The target is a biliverdin-producing heme oxygenase from Aeromonas.

Target sequence: MSNNLEQFRQGLKKAHADLEMEPPFRAVSGHTVTMADVKNFLSILHRFYQAADNHIIHSPFAIDGLYQRRADLLAEDIKNIGGEPVFTGACDVAMPAIDSEAQWLGVVYTIEGSAAGGRYLLRHLRHQLQENLGACTSFFTTISASYETHWPKVIAAFNEKVNTDSDVEHAISAGVSVFDDLVLISKRLPV

Starting minibinder: ESRVARAVQDAVFDYAWERPPGVIGIYDLSEVLAEAGRRVTEDMSDEEIDRRVREYVDEWVAR

Modelled complex:
């Protein structure tokens, strides 16, 4: 791992840990996970990616082929679980600031770095929920299917483009904003 | 996906599953897998891979 990449990951550490401590994120990793827990988890992600997909892809700093859309996959899985929507109305959470290529890469590294976590969760959920998990796995399956070939490209772009101390600081701030937005959405989960 | 890559993934995921949630965060796994993969070679058995990977992950958690 390059020195800049290590500094970036260290800069994300607190925000990452804060998200992992949120009850919906702990619940999906737990041994007593329910389909309601899965729906809540996917709905938090969907709330974010409904806006974030376009914000990232249509950025003037976007690099072709490094980001995978997530919102439609999440919507399909939530629909297949069924029941009432968890969230209503449009997402009003502010998107991460992307005013440089370093910020764009900070966002994309943070998001695309979750792909192996999705594969882990899929294996976990299949073990715990078995047939009840059903056909609501297109997000996990699709995002994790190419991580072996996709993730090295994201790392290579980061190492190529994030070169100065200022670049690293900007990338950290943007990646932290991804985690902070997800925490905020998690806290708005209806009780 | 290669035998080695699958064996590394199995060792890391089994390690994480055996621990309380949050000992390895779901957002850490891509980096942990990549670094664990650099610690093994194709001539290692799946058992040797599991042992070497678990040693690395113990070190990672302790940091």
């Amino acid at each position: 791992m390059s020195n800049n990449l290590e500094q970036f990951r260290q800069g994300l550490k607190k925000a990452h840990a804060d998200l992992e401590m949120e009850p919906p994120f702990r619940a999906v990793s737990g041994h007593t996970v329910t389909m309601a827990d899965v729906k809540n988890f996917l709905s938090i992600l969907h709330r974010f990616y409904q806006a974030a997909d376009n914000h990232i892809i249509h950025s003037p700093f976007a690099i072709d082929g490094l980001y995978q859309r997530r919102a439609d996959l999440l919507a399909e899985d939530i629909k297949n679980i069924g029941g009432e929507p968890v969230f209503t109305g449009a997402c009003d959470v502010a998107m991460p600031a992307i005013d440089s290529e370093a910020q764009w890469l900070g966002v994309v590294y943070t998001i695309e770095g979750s792909a192996a976590g999705g594969r882990y969760l899929l294996r976990h959920l299949r073990h715990q929920l078995q047939e009840n998990l059903g056909a609501c796995t297109s997000f996990f399956t699709t995002i994790s299917a190419s991580y072996e070939t996709h993730w090295p490209k994201v790392i290579a772009a980061f190492n190529e483009k994030v070169n100065t101390d200022s670049d690293v600081e900007h990338a950290i701030s943007a990646g932290v904003s991804v985690f902070d937005d997800l925490v905020l959405i998690s806290k708005r989960l209806p009780v | 996906e290669s035998r080695v890559a699958r064996a590394v993934q199995d060792a890391v995921f089994d390690y994480a599953w055996e621990r309380p949630p949050g000992v390895i965060g779901i957002y850490d796994l891509s980096e942990v897998l990549a670094e664990a993969g650099r610690r093994v070679t194709e001539d290692m058995s799946d058992e040797e891979i599991d042992r070497r990977v678990r040693e690395y992950v113990d070190e990672w958690v302790a940091r």

All structures and outcomes here come from comparing computer predictions of the complex, and none is measured.

Should the binder take glutamate in place of Gln9 and isoleucine in place of Phe13, it is predicted to hold the target more weakly than the reference (the best design so far, initially the start). In the binder's first helix, Gln9 hydrogen-bonds to target Arg119, while Phe13 lies against target Arg119, Tyr120 and Arg123. The variant has no reliable placement, and neither substitution can be blamed alone.

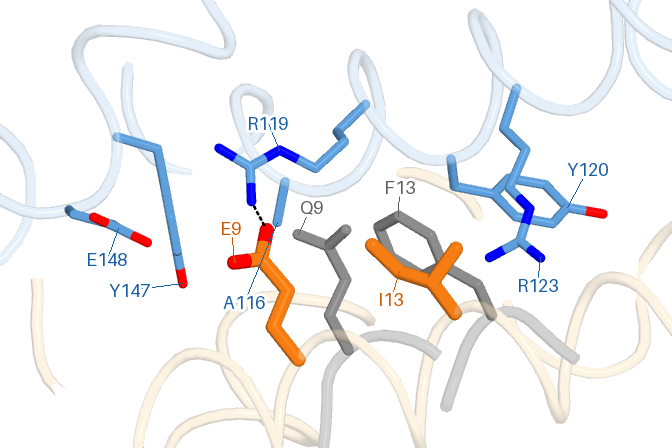
Glutamate in place of Gln9 and isoleucine in place of Phe13, with old side chains gray, new ones orange, and target residues including Arg119, Tyr120 and Arg123 blue. In every panel, a dashed line is a polar contact in that particular model; some don't hold up in repeat predictions, and the text doesn't count them.

As a variant of the reference, the binder with tyrosine in place of Phe13 is a weaker predicted binder. Only a hydroxyl is added, yet the binding mode becomes uncertain, which suggests the ring's site accommodates a polar tip poorly.

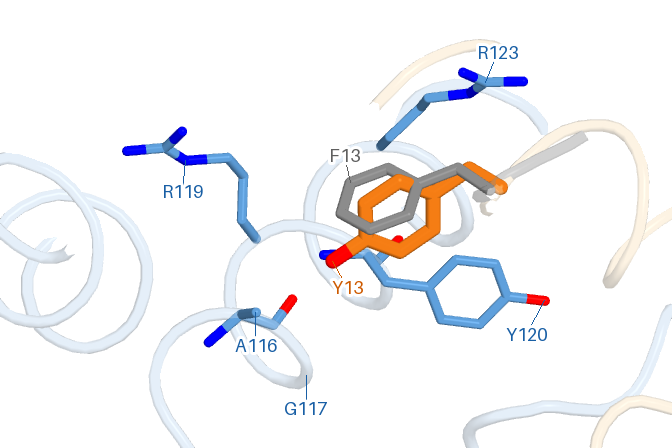
Tyrosine in place of Phe13, overlaid on the reference pose near target Arg119, Tyr120 and Arg123.

Next is phenylalanine in place of Leu33, which is computed to bind more weakly than the reference. Leu33, in the binder's second helix, rests against target Tyr147. The variant cannot be placed with confidence, perhaps because a rigid ring is too bulky there.

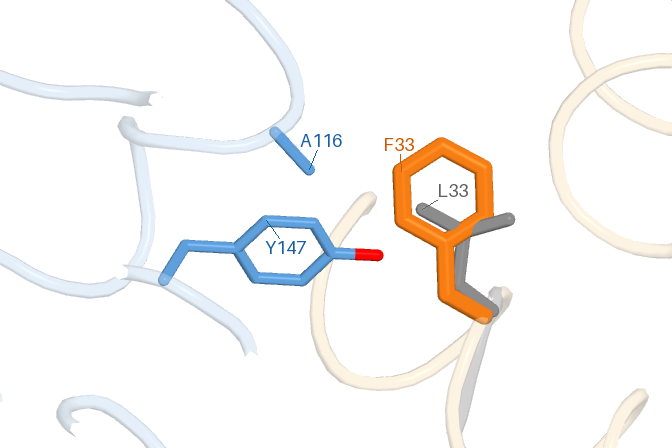
Phenylalanine in place of Leu33, overlaid on the reference pose beside target Ala116 and Tyr147.

The modelled complex with glutamine in place of Phe13 and valine in place of Glu31 is likely looser than with the reference. The binder gives up its aromatic ring at 13 and a glutamate that touches target Arg9 and hydrogen-bonds to target Tyr109. No dependable pose emerges, and either loss could matter.

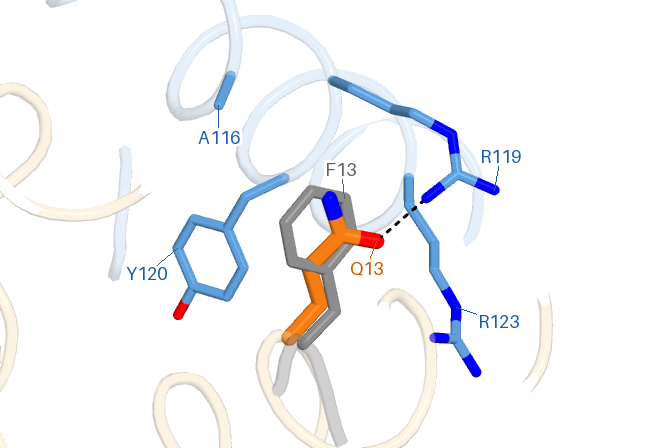
Glutamine in place of Phe13, near target Arg119, Tyr120 and Arg123.

Should proline be adopted in place of Ser30, the target is expected to be held more weakly. Binder Ser30 hydrogen-bonds to the backbone of target Gly113 and Ala116 and sits against target Trp151. Proline has no hydroxyl and constrains the binder's backbone, either of which might explain the unresolved pose.

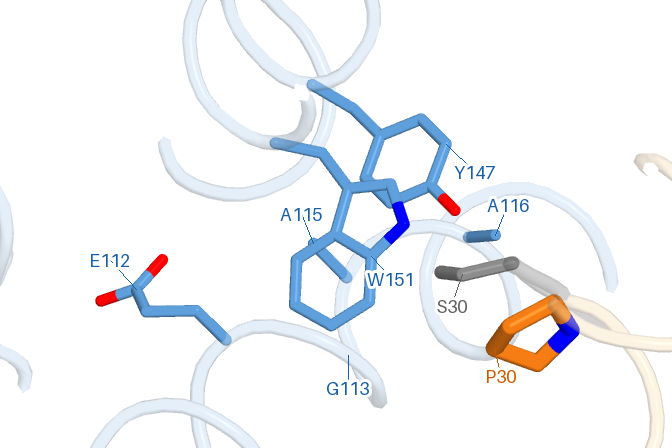
Proline in place of Ser30, near target Gly113, Ala116 and Trp151.

The variant with glutamate in place of Trp17 is a far stronger predicted binder than the reference. The tryptophan, in the first helix, contacts target His31 and hydrogen-bonds to His124. Glutamate keeps that bond and adds a salt bridge to target Arg123, a hydrogen bond to His127, and backbone hydrogen bonds with His31 and Tyr120. A carboxylate plausibly suits this patch of arginine and histidines better than a large indole does. This variant becomes the reference.

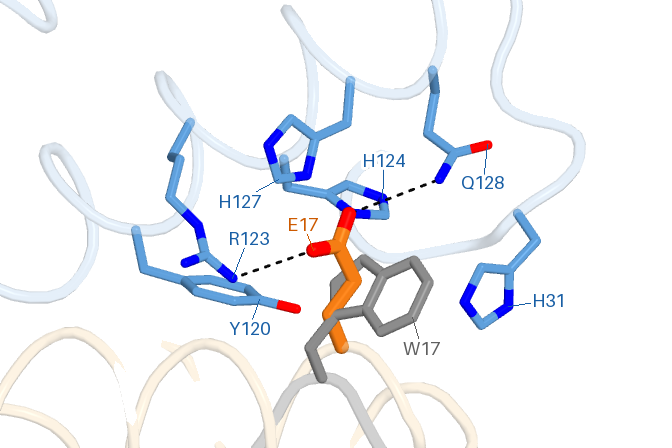
Glutamate in place of Trp17, among target His31, Tyr120, Arg123, His124 and His127.

With threonine in place of Phe13, the binder is predicted to bind far more weakly than the reference. A short, branched side chain probably cannot cover target Arg119, Tyr120 and Arg123 as the ring does, and the variant finds no convincing position.

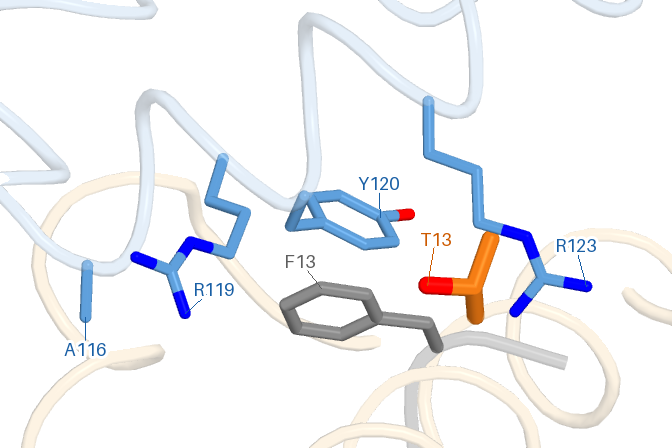
Threonine in place of Phe13, beside target Arg119, Tyr120 and Arg123.

The computed complex with histidine in place of Tyr27 is likely looser. From the binder's loop, Tyr27 reaches target His16, Leu19, Ser114 and Phe179 and makes a backbone hydrogen bond with Glu20. Histidine loses the Leu19 contact and the Glu20 bond, so the smaller, more polar ring seems to fill this pocket less well.

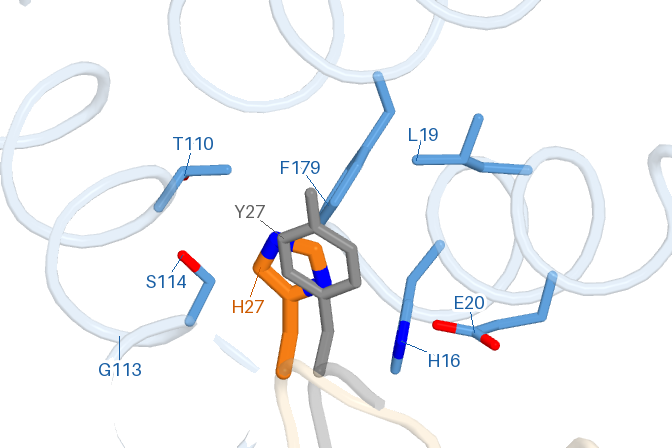
Histidine in place of Tyr27, among target His16, Leu19, Ser114 and Phe179.

Should methionine be adopted in place of Glu1, the target is predicted to be held more tightly. Binder Glu1 has no consistent contact, and methionine only grazes target Arg119 and Glu148, so direct packing explains little. Removing a negative charge near Glu148 may help. Elsewhere, binder Gln9 settles against target Arg119, and binder Leu33 against target Tyr147. The substitution joins Glu17 in the reference.

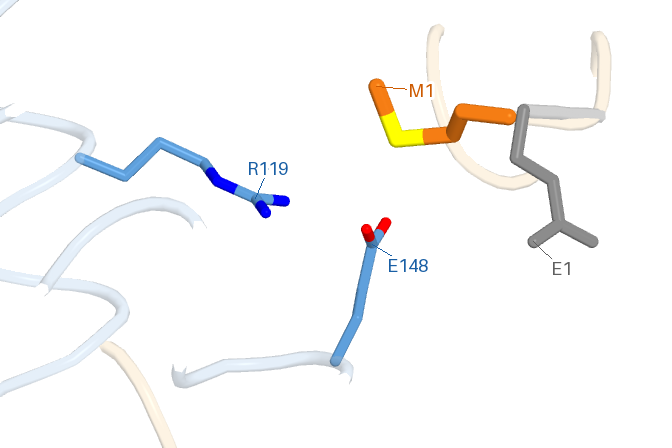
Methionine in place of Glu1, near target Arg119 and Glu148.

As a variant of the reference, the design with aspartate in place of Glu17 and lysine in place of Glu31 is a much weaker predicted binder. The shorter aspartate keeps the salt bridge to target Arg123 but loses the bond to His127. Lysine removes a salt bridge to target Arg9 and puts a like charge nearby. The charge reversal looks costly, though neither substitution is tested alone.

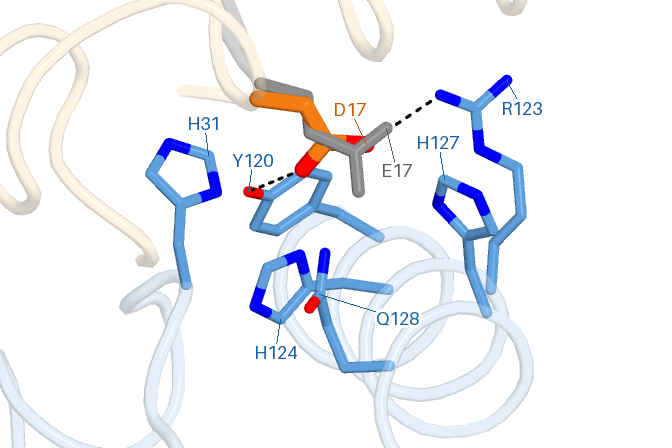
Aspartate in place of Glu17, near target Arg123, His124 and His127.

Next comes asparagine in place of Ile26, computed to bind far more weakly than the reference. This binder loop residue nestles against target Gly117 and Leu121 and makes a backbone hydrogen bond with Glu20. A polar amide probably suits that nonpolar spot poorly, and the pose becomes unreliable.

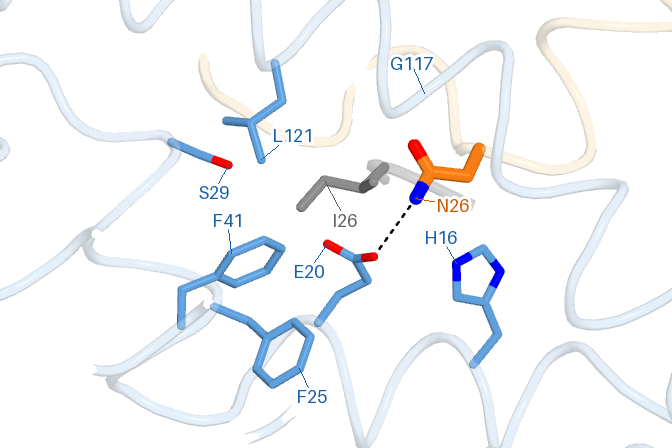
Asparagine in place of Ile26, near target Glu20, Phe41, Gly117 and Leu121.

The modelled complex with leucine in place of Arg19 is likely looser. In the binder's loop, arginine only brushes target His31, and leucine makes no lasting contact. Binder Gln9, Ser30 and Leu33 also lose interactions, but the local contacts do not explain the result.

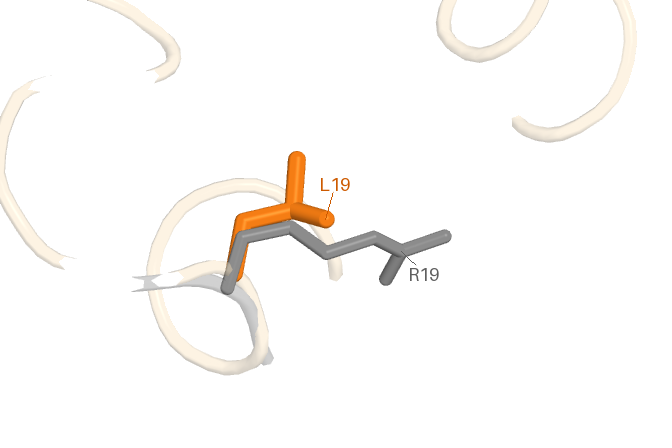
Leucine in place of Arg19, with no target residue close enough to draw.

Should the binder take tryptophan in place of Asp10 and leucine in place of Phe13, its predicted hold on the target is far weaker. Asp10 only skims target Arg123, whereas Phe13 lies against it and its neighbours. The variant has no trustworthy pose. Losing the phenyl ring fits the earlier results, but the bulky tryptophan may contribute too.

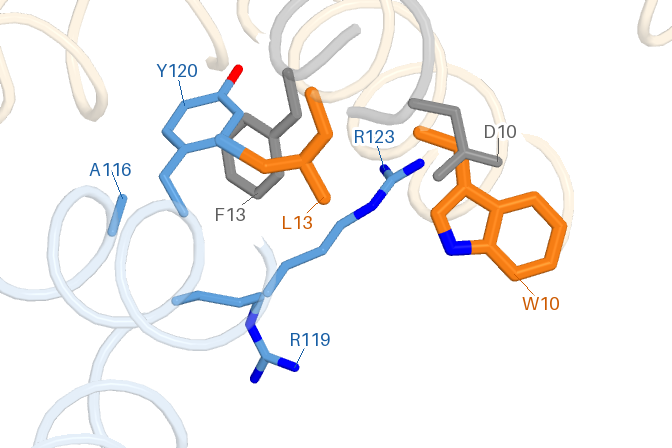
Tryptophan in place of Asp10 and leucine in place of Phe13, near target Arg119, Tyr120 and Arg123.

The variant with serine in place of Tyr27 is a far weaker predicted binder than the reference. Serine still meets target His16 but gives up Leu19, Phe25, Ser114, Phe179 and the backbone bond with Glu20. As with histidine, the likely cause is an underfilled pocket.

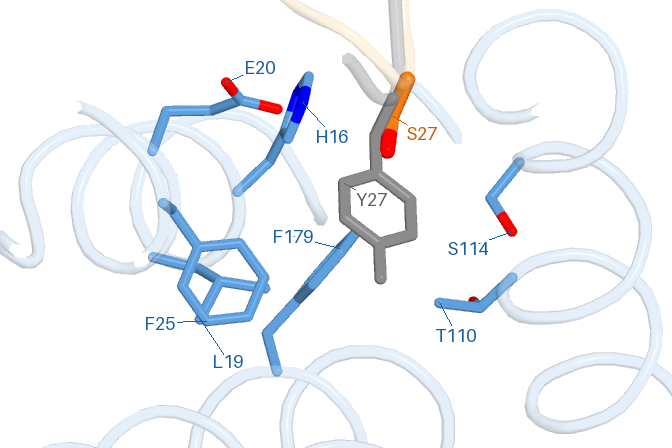
Serine in place of Tyr27, among target His16, Leu19, Phe25 and Phe179.

With alanine in place of Leu33, the binder is expected to bind far more weakly. Leucine leans on target Tyr147, which alanine scarcely reaches. Together with the phenylalanine result, this suggests the position needs a nonpolar side chain of intermediate size.

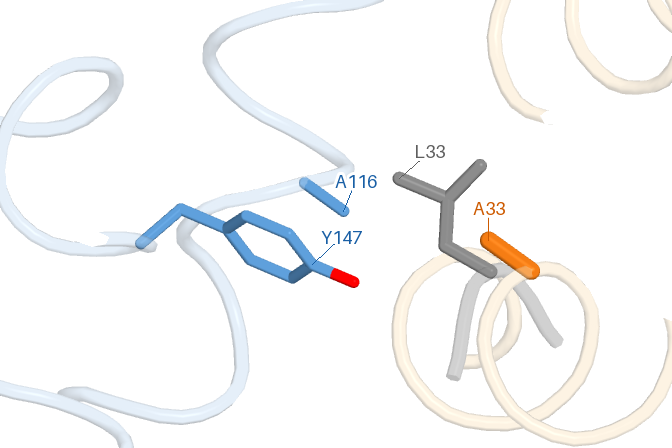
Alanine in place of Leu33, beside target Ala116 and Tyr147.

The computed complex with leucine in place of Ile26 and phenylalanine in place of Leu29 is likely tighter than with the reference. Binder Leu26 keeps the interactions with target Glu20 and Leu121 and trades Gly117 for Phe41. In the second helix, Phe29 covers target Ala116, Gly117 and Tyr120 as leucine did, perhaps more fully with its flat ring. Neither substitution can be credited alone, and both are carried forward.

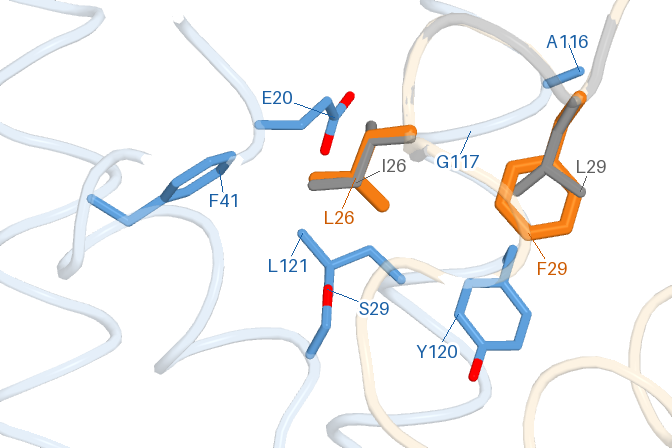
Leucine in place of Ile26 and phenylalanine in place of Leu29, near target Phe41, Gly117, Tyr120 and Leu121.

The best design overall carries Met1, Glu17, Leu26 and Phe29. It has a confidently modelled interface and is predicted to bind far more strongly than the start.

Final sequence: MSRVARAVQDAVFDYAEERPPGVIGLYDFSEVLAEAGRRVTEDMSDEEIDRRVREYVDEWVAR

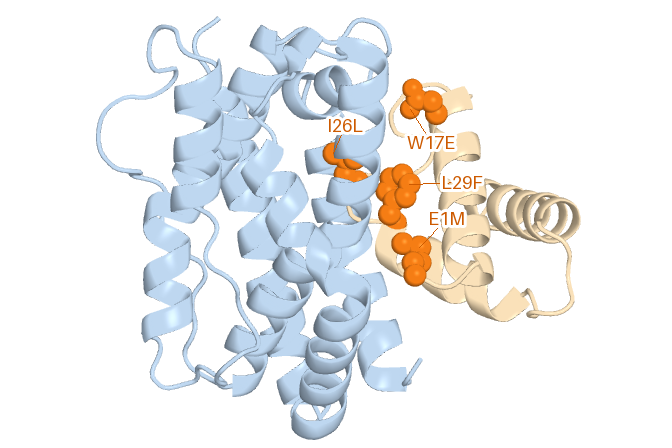
The whole final complex, with the target pale blue, the binder pale orange and the side chains that differ from the start as orange spheres.

For this target, the predictions favor a binder built around well-fitted aromatic and nonpolar side chains. Binder position 13 prefers phenylalanine against target Arg119, Tyr120 and Arg123, and position 27 prefers tyrosine in the pocket lined by target His16, Leu19 and Phe179. Leucine suits position 33 beside target Tyr147, and the binder's Leu26 and Phe29 do well as a pair.

Among the binder's polar residues, they favor glutamate at 17 facing target His124 and its neighbours, and serine at 30 against the target backbone at Gly113. Less certainly, they support keeping binder Glu31 near target Arg9. At the binder's margins, methionine is preferred to glutamate at 1, and arginine to leucine at 19. They argue against replacing Phe13, shrinking Tyr27, changing the size of Leu33, making position 26 polar or putting proline at 30.